The target is acetolactate synthase.

Target sequence: MKLAAALVLAATPALAIDVPSGQPVDLQEVLVDEIGAETWLRFRFTAPQIARDGGHIGHAQAGPDMAFLCDTLVIPYMAQYALAGDMIVISLADRVTEFGAVDPDATQFFEAFRVNGDTCIWEAL

Starting nanobody, numbered sequentially along the chain: QVQLVESGGGLVQAEGSLRLSCLVSGDISDNNALGWYRQAPGKQREFVARITGDGSTKYADSVRGRFTISKDNSKKTLYLQMGSLQPEDTAVYYCRLLFDDDYWGQGTQVTVSS

Predicted structure:
């Protein structure tokens, strides 16, 4: 398959993130993915409570969490590391997953955003 | 399990037209962003076009004005209308989900003869 020209940036924030649902989330990695002439930044998080088996957080609750992460973590992260992107893709997975690998047991949710100043503007699904 | 199945490829004369389809099946969220890529023999796979859930489109410069990407959500089908085809457009064409992890179709061959 085509390999994206992605740079893997270390995910190092040790700060606790209080998302609206109260669920625990941790940043797994940040990928820089080129889609044509556009740069898409993929912020991949783990969120065990979205699991189909044993979890209780569905997409309706996780959506606001991802929007909150965009405003409160992604925007500062981009400033700290001098990153720019045309699209921000935030994902939650119930376990650590490898980008580009199929994991049929994993639950993942995605939301996409564009940055406007200090805020993320949600893109329709 | 998600599957992407391309169709509509074939042999066409230069300056001809062809429409590719990509049927998206499986358990995915509606209105995912979708794209077309192509790979000519001995070359790396390259971006052709993408369409987002709101219908916004972007094209590679090499195809702008000649190709049109579209989708029909009711049929779960992505399209690529290719016009003014040239021999340089000869490639295997792949569809791809863009928001989800890296799902690709198997590809469909397009061959443009002079």
């Amino acid at each position: 398959m085509k390999l994206a020209a992605a740079l893997v940036l270390a995910a190092t924030p040790a700060l606790a993130i209080d998302v609206p649902s109260g669920q625990p989330v941790d940043l797994q990695e940040v990928l820089v993915d080129e889609i044509g002439a556009e740069t898409w930044l993929r912020f991949r998080f783990t969120a065990p409570q979205i699991a189909r088996d044993g979890g209780h957080i569905g997409h309706a609750q996780a959506g606001p969490d991802m929007a909150f992460l965009c405003d409160t973590l992604v925007i500062p992260y981009m400033a700290q590391y001098a990153l720019a992107g045309d699209m921000i893709v935030i994902s939650l997975a119930d376990r650590v997953t490898e980008f580009g690998a199929v994991d049929p047991d994993a639950t993942q949710f995605f939301e996409a955003f564009r940055v406007n100043g200090d805020t993320c503007i949600w893109e329709a699904l | 399990q998600v599957q992407l199945v391309e169709s509509g490829g074939g042999l066409v004369q230069a300056e001809g037209s062809l429409r590719l389809s990509c049927l998206v099946s499986g358990d995915i969220s509606d209105n995912n962003a979708l794209g077309w890529y192509r790979q000519a023999p001995g070359k790396q796979r390259e971006f052709v076009a993408r369409i987002t859930g709101d219908g916004s489109t972007k094209y590679a410069d090499s195809v702008r004005g000649r190709f049109t990407i579209s989708k029909d959500n009711s049929k779960k089908t992505l399209y690529l209308q290719m016009g003014s085809l040239q021999p340089e457009d000869t490639a295997v064409y792949y569809c791809r989900l863009l928001f989800d992890d890296d799902y690709w179709g198997q590809g469909t061959q397009v061959t443009v003869s002079s």

All structures and outcomes described here are model predictions, and none has been checked by experiment.

D102L, in CDR3, is predicted to diminish binding. The parent's aspartate lies against the target's G100, and with leucine the model cannot place the nanobody reliably. A purely greasy side chain may be a poor match for this stretch of target loop.

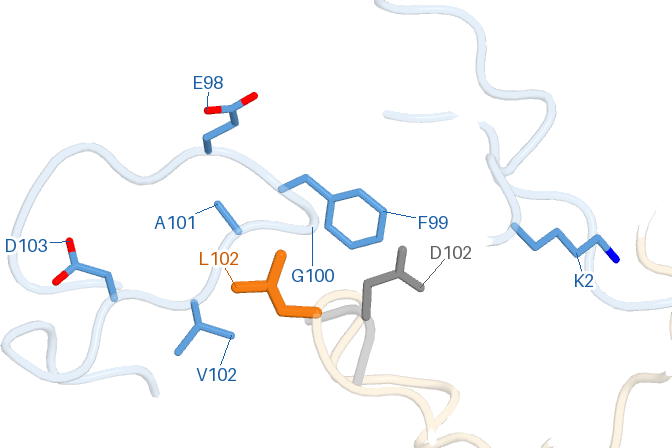
D102L overlaid on the parent's pose near target F99, G100 and A101, with the old side chain gray, the new one orange and target residues blue. In every panel, a dashed line is a polar contact in that particular model; a bond that most other predictions lack is treated as absent in the text.

D100I is predicted to bind far worse than the parent. This CDR3 aspartate rests on the target's F110. Isoleucine might seem a natural partner for an aromatic ring, yet the variant has no dependable pose, so the aspartate may matter for the loop's shape or polarity.

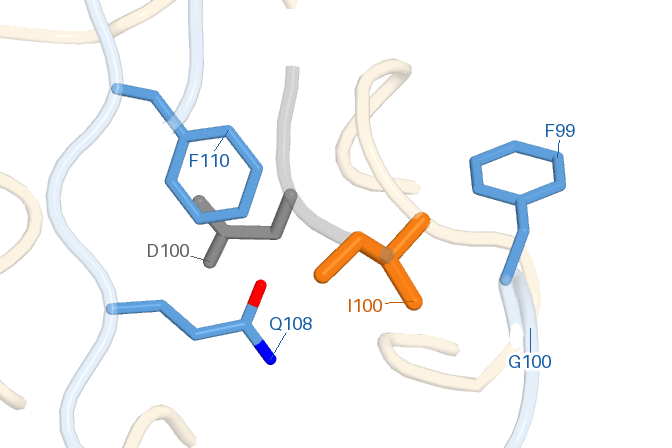
D100I beside target F99, Q108 and F110.

R50H, in CDR2, underperforms in silico. The arginine forms a salt bridge with the target's E38, though it also sits near the like charge of target R114. Histidine is shorter and mostly neutral and may not engage E38 as well, but the docking is too uncertain to tell.

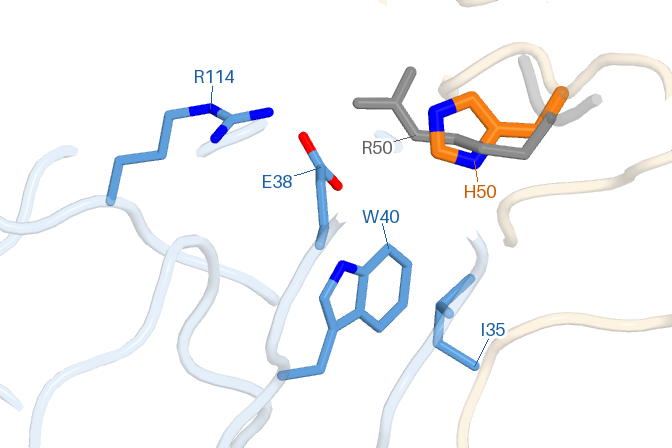
R50H with target I35, E38, W40 and R114.

With D101G, the design is inferior by the score. The CDR3 aspartate packs against the target's F99. Glycine removes that side chain and probably loosens the loop, and no trustworthy binding mode emerges.

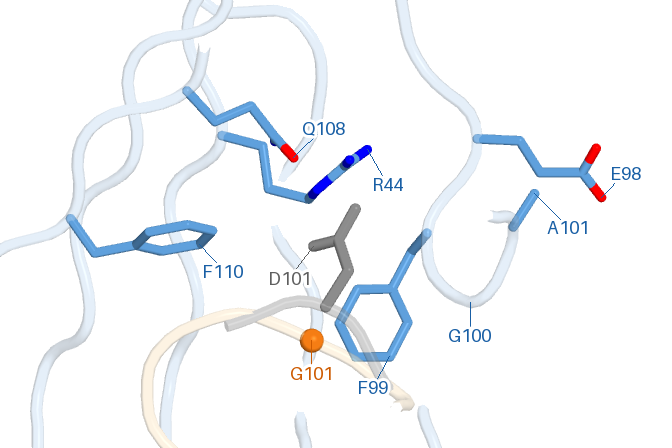
D101G superimposed on the parent's pose, near target F99, G100 and F110.

R96Q is predicted to diminish binding sharply. At the base of CDR3, the arginine pairs with the target's D33 while lying close to target R42. Glutamine would remove both the attraction and the repulsion. The model fails to settle on a pose, suggesting that the arginine gives more than it costs.

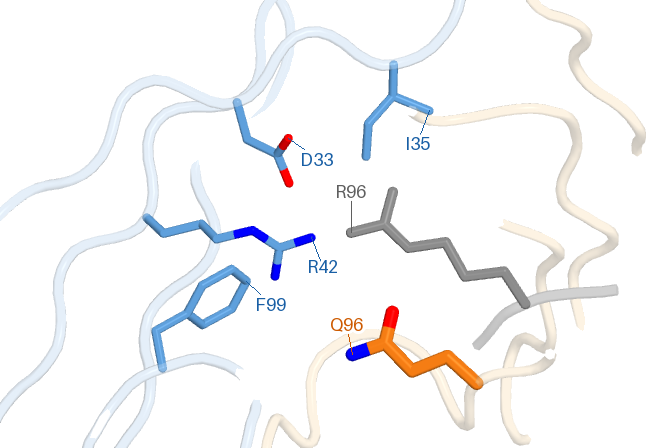
R96Q among target D33, I35 and R42.

R50T is predicted to bind worse. It too gives up the salt bridge to the target's E38 and leaves the nanobody's placement uncertain. Threonine can form hydrogen bonds but is probably too short to make one with that glutamate.

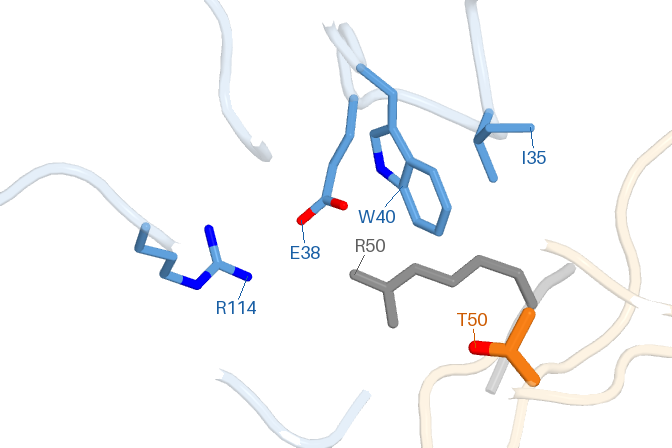
R50T facing target E38, with I35, W40 and R114 nearby.

F99V, in CDR3, is predicted to boost binding greatly. The nanobody's phenylalanine touched the target's W40, V89 and A112. Valine loses V89 but keeps the other two, along with the backbone hydrogen bond to target R42. Elsewhere, the nanobody's N31 gains a hydrogen bond to target E111 and a contact with W122, and its R50 reaches target I35. The smaller side chain plausibly lets the neighboring loops seat better. This variant becomes the parent.

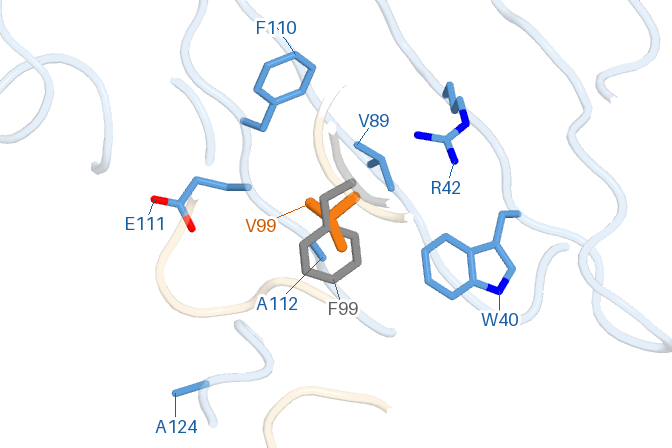
F99V against target W40, R42, V89 and A112.

D54Y, in CDR2, underperforms the new parent by a wide margin in silico. The aspartate sat near the target's E123, another negative charge. Tyrosine relieves that and packs on target A124, while the nanobody's D102 loses touch with target F99. These contacts do not readily explain so large a drop.

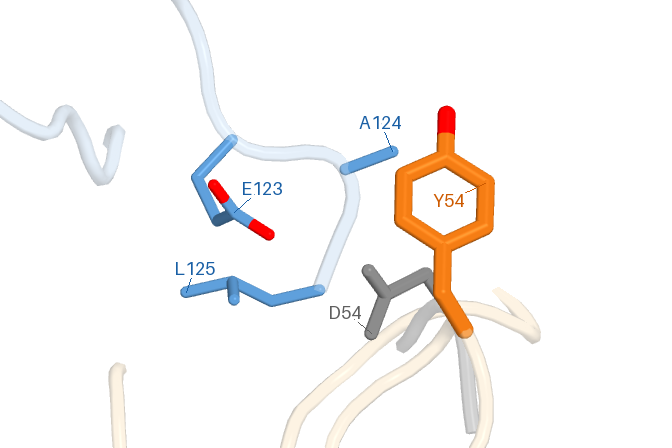
D54Y next to target E123, A124 and L125.

Next door, G53Y is predicted to bind much worse. Glycine only grazes the target's terminal L125. Tyrosine reaches target A124, but the nanobody shifts, its R50 coming off target I35 and its D102 off target F99. There seems to be little room for a ring between CDR2 and the target's tail.

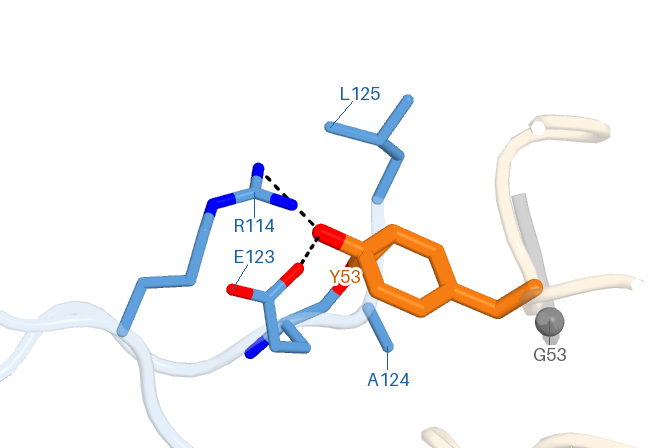
G53Y near target R114, A124 and L125.

D102S is inferior by the score. In this parent the aspartate contacts the target's F99 and G100, whereas serine makes no lasting contact and the nanobody docks differently. Serine may be too small to hold this part of CDR3 in place.

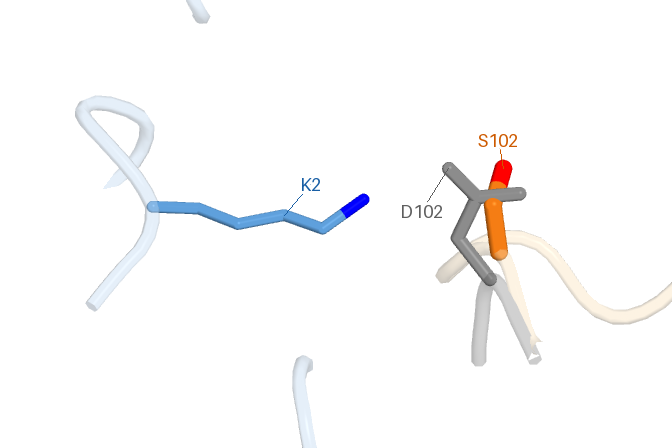
D102S with the parent laid onto the new pose, and target K2 drawn.

D102R is predicted to bind far better. In place of the aspartate's contacts with target F99 and G100, arginine lies along the target's A101, Q108 and F110. The nanobody's D101 gains a salt bridge with target R42, and its Y103 packs on target V102. Two contacts are lost: its R50 with target I35, and its D101 with target F110. A long, flexible side chain appears to suit this surface, and breaking up a run of three aspartates may help D101 find its partner. The change is carried forward with F99V.

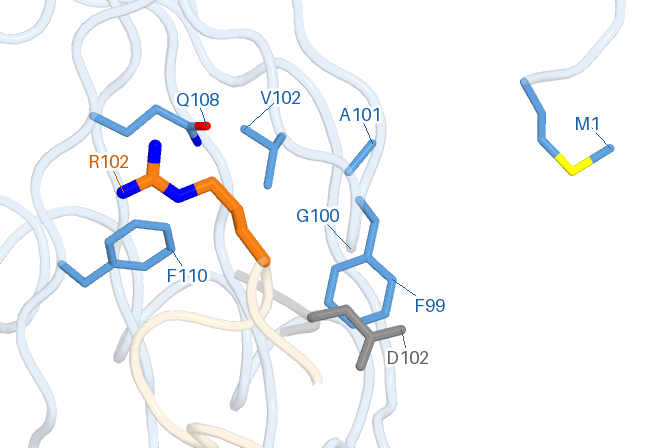
D102R alongside target A101, V102, Q108 and F110.

R102W is predicted to diminish binding severely. The arginine's contacts with target A101, Q108 and F110 vanish, and tryptophan lands on target W40 in a different pose. Bulk alone evidently does not replace the arginine.

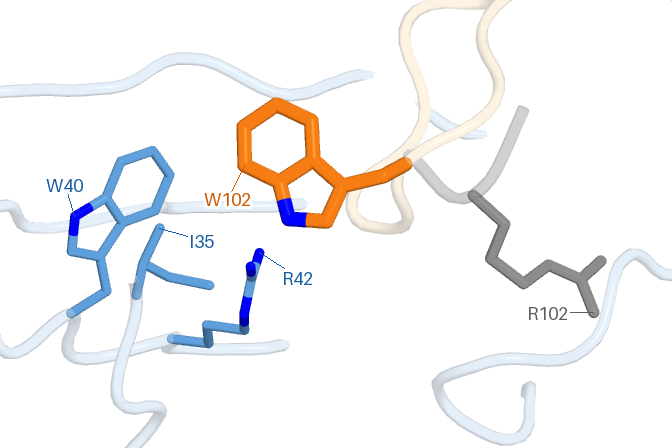
R102W near target I35, W40 and R42, with the parent superimposed on the new pose.

D101Q falls far below the parent in silico. The aspartate makes the salt bridge with target R42, packs on target F99 and hydrogen-bonds to the backbone of target G100. Glutamine touches target G100 and bonds to the backbone of A101, but cannot form the ion pair. The pose shifts, and the nanobody's N31 and N32 lose their hold on target L125. The charge probably helps to keep the whole interface aligned.

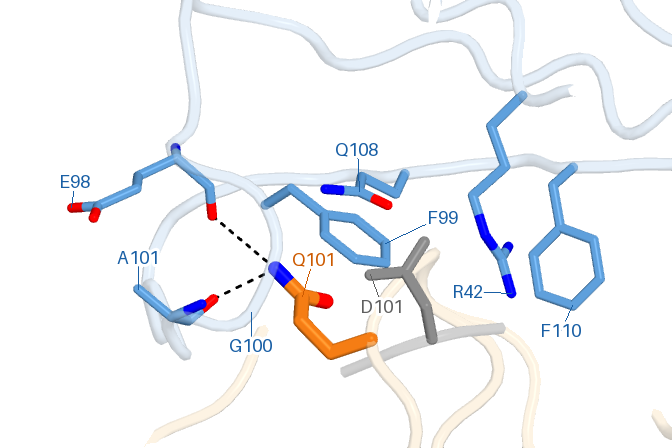
D101Q with target R42, F99, G100 and A101.

V99W is markedly inferior by the score. Tryptophan keeps the valine's contacts and adds the target's V89, E123 and L125. However, the nanobody loses the backbone hydrogen bond from N32 to target L125, the salt bridge from D101 to target R42, and the packing of R102 on target F110. As with phenylalanine, a large ring seems to gain local contact at its neighbors' expense.

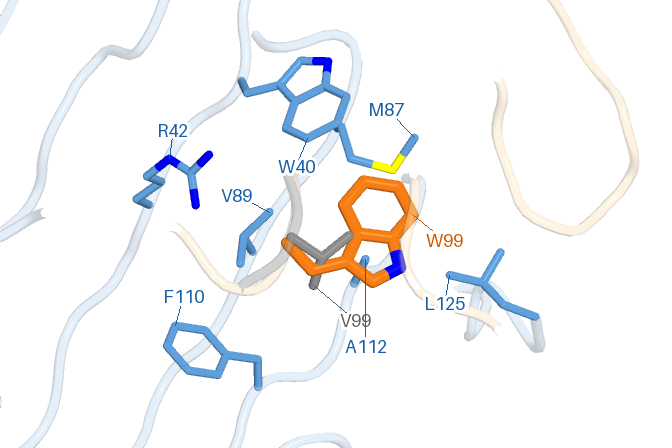
V99W amid target W40, V89, A112 and L125.

R102H is predicted to bind far worse. The nanobody adopts another pose, in which histidine merely brushes target F99 and G100. It likely lacks the length and steady charge with which arginine occupies the surface around target Q108 and F110.

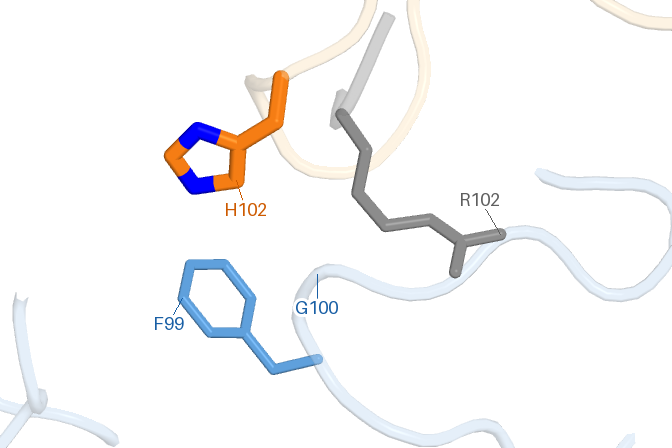
R102H by target F99 and G100, with the parent overlaid on the new pose.

R102Y also underperforms heavily in silico. Tyrosine hydrogen-bonds to the target's D33 and R42 and packs on I35, but does so in a different binding mode that abandons the arginine's site. None of the three rings tried here preserves the parent's pose.

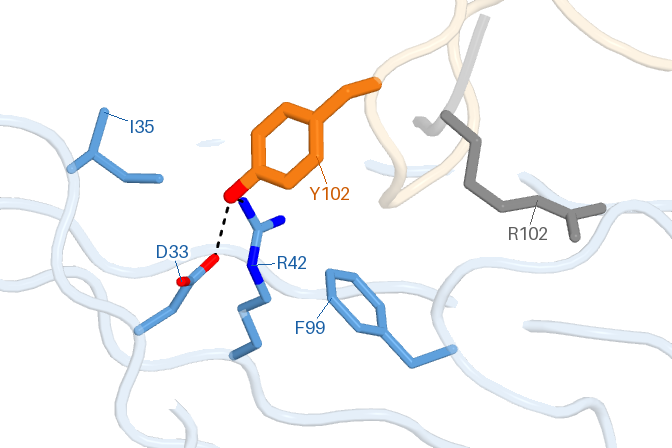
R102Y near target D33, I35 and R42, with the parent placed onto the new pose.

D101W is predicted to diminish binding. Tryptophan packs on target I35, R42 and F99 but forfeits the salt bridge and the hydrogen bond to target G100. The nanobody's D30 picks up target W122, while its N31 leaves target L125. The added packing may explain why the cost is smaller than with glutamine, though it does not make up for the aspartate.

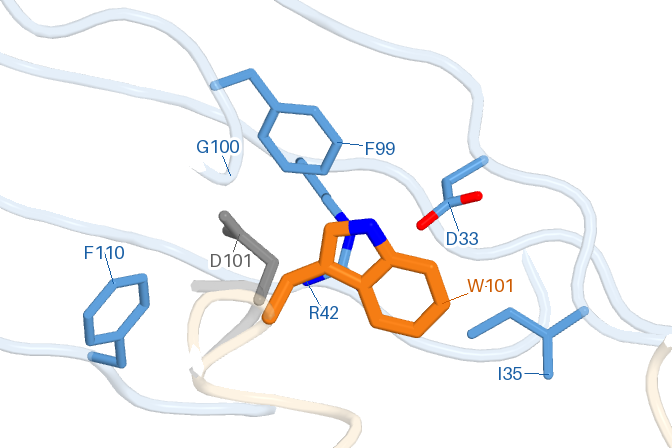
D101W against target I35, R42 and F99.

With Y103P, at the end of CDR3, the nanobody is predicted to bind much worse. Tyrosine packs against the target's V102, and the proline variant yields no reliable complex. Proline removes the ring and constrains the backbone, and either could be responsible.

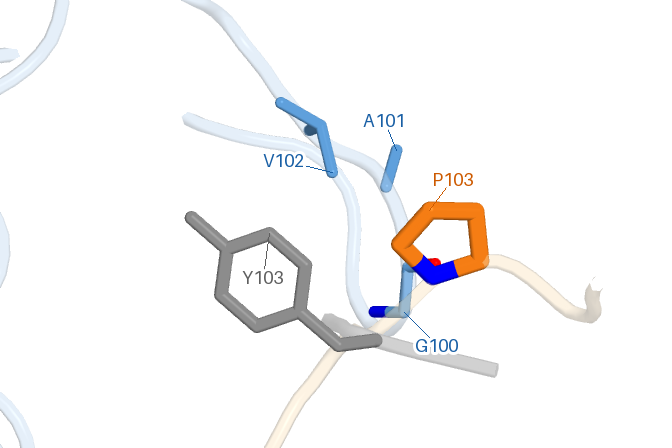
Y103P laid onto the parent's pose beside target G100, A101 and V102.

R50Y outperforms the parent in silico. Tyrosine replaces the salt bridge to target E38 with a hydrogen bond, packs on target I35, E38 and W40, and removes the positive charge near target R114. The nanobody's K58 now forms a salt bridge with E38, and its D101 packs on target G100, although its N31 and N32 lose their contacts with target L125. Tyrosine seems to combine reach to E38 with a broad nonpolar face, which histidine and threonine, tried on the starting design, lack. The change is kept.

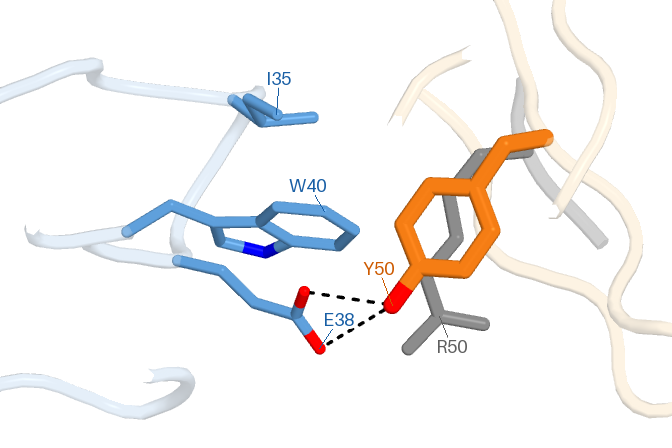
R50Y with target I35, E38 and W40.

The best design is R50Y+F99V+D102R, which has a confidently modelled interface and is predicted to bind far better than the starting nanobody.

Final sequence: QVQLVESGGGLVQAEGSLRLSCLVSGDISDNNALGWYRQAPGKQREFVAYITGDGSTKYADSVRGRFTISKDNSKKTLYLQMGSLQPEDTAVYYCRLLVDDRYWGQGTQVTVSS

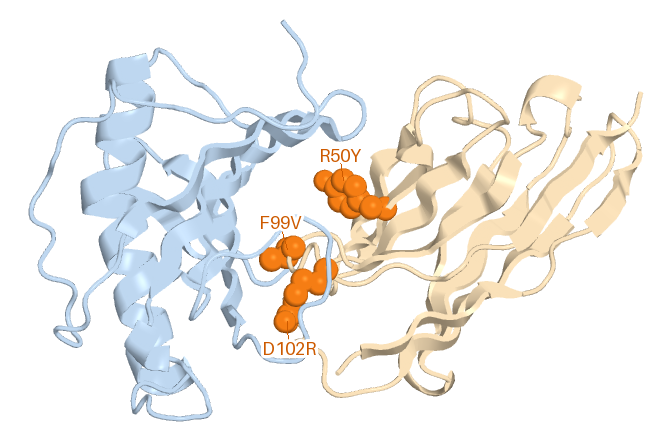
The whole final complex, with the target pale blue, the nanobody pale orange and the side chains changed from the start as orange spheres.

The predictions favor a binder that covers the target's strand residues I35, W40 and A112 with well-fitted nonpolar side chains. The nanobody's F47, Y50, L98 and V99 do this, and the backbones of L98 and V99 hydrogen-bond to target R42. Position 99 does best with compact valine. Position 50 does best with tyrosine, which also bonds to target E38 while the nanobody's K58 supplies the countercharge.

In the rest of CDR3, the predictions favor aspartate at 101 to pair with target R42, arginine at 102 along target A101, Q108 and F110, and keeping D100 on target F110 and Y103 on target V102. The nanobody's R96 is also worth keeping, though its starting salt bridge to target D33 does not appear in the final model. The target's terminal L125 is held by backbone hydrogen bonds from the nanobody's A33 and G53, which argues for leaving that approach uncrowded.

The changes to avoid, by these predictions, are rings at nanobody positions 53, 54, 99 and 102, shorter side chains at 50, loss of the charge at 96 or 101, isoleucine at 100 and proline at 103. Extra contacts at one position count for little when they displace the interactions around it.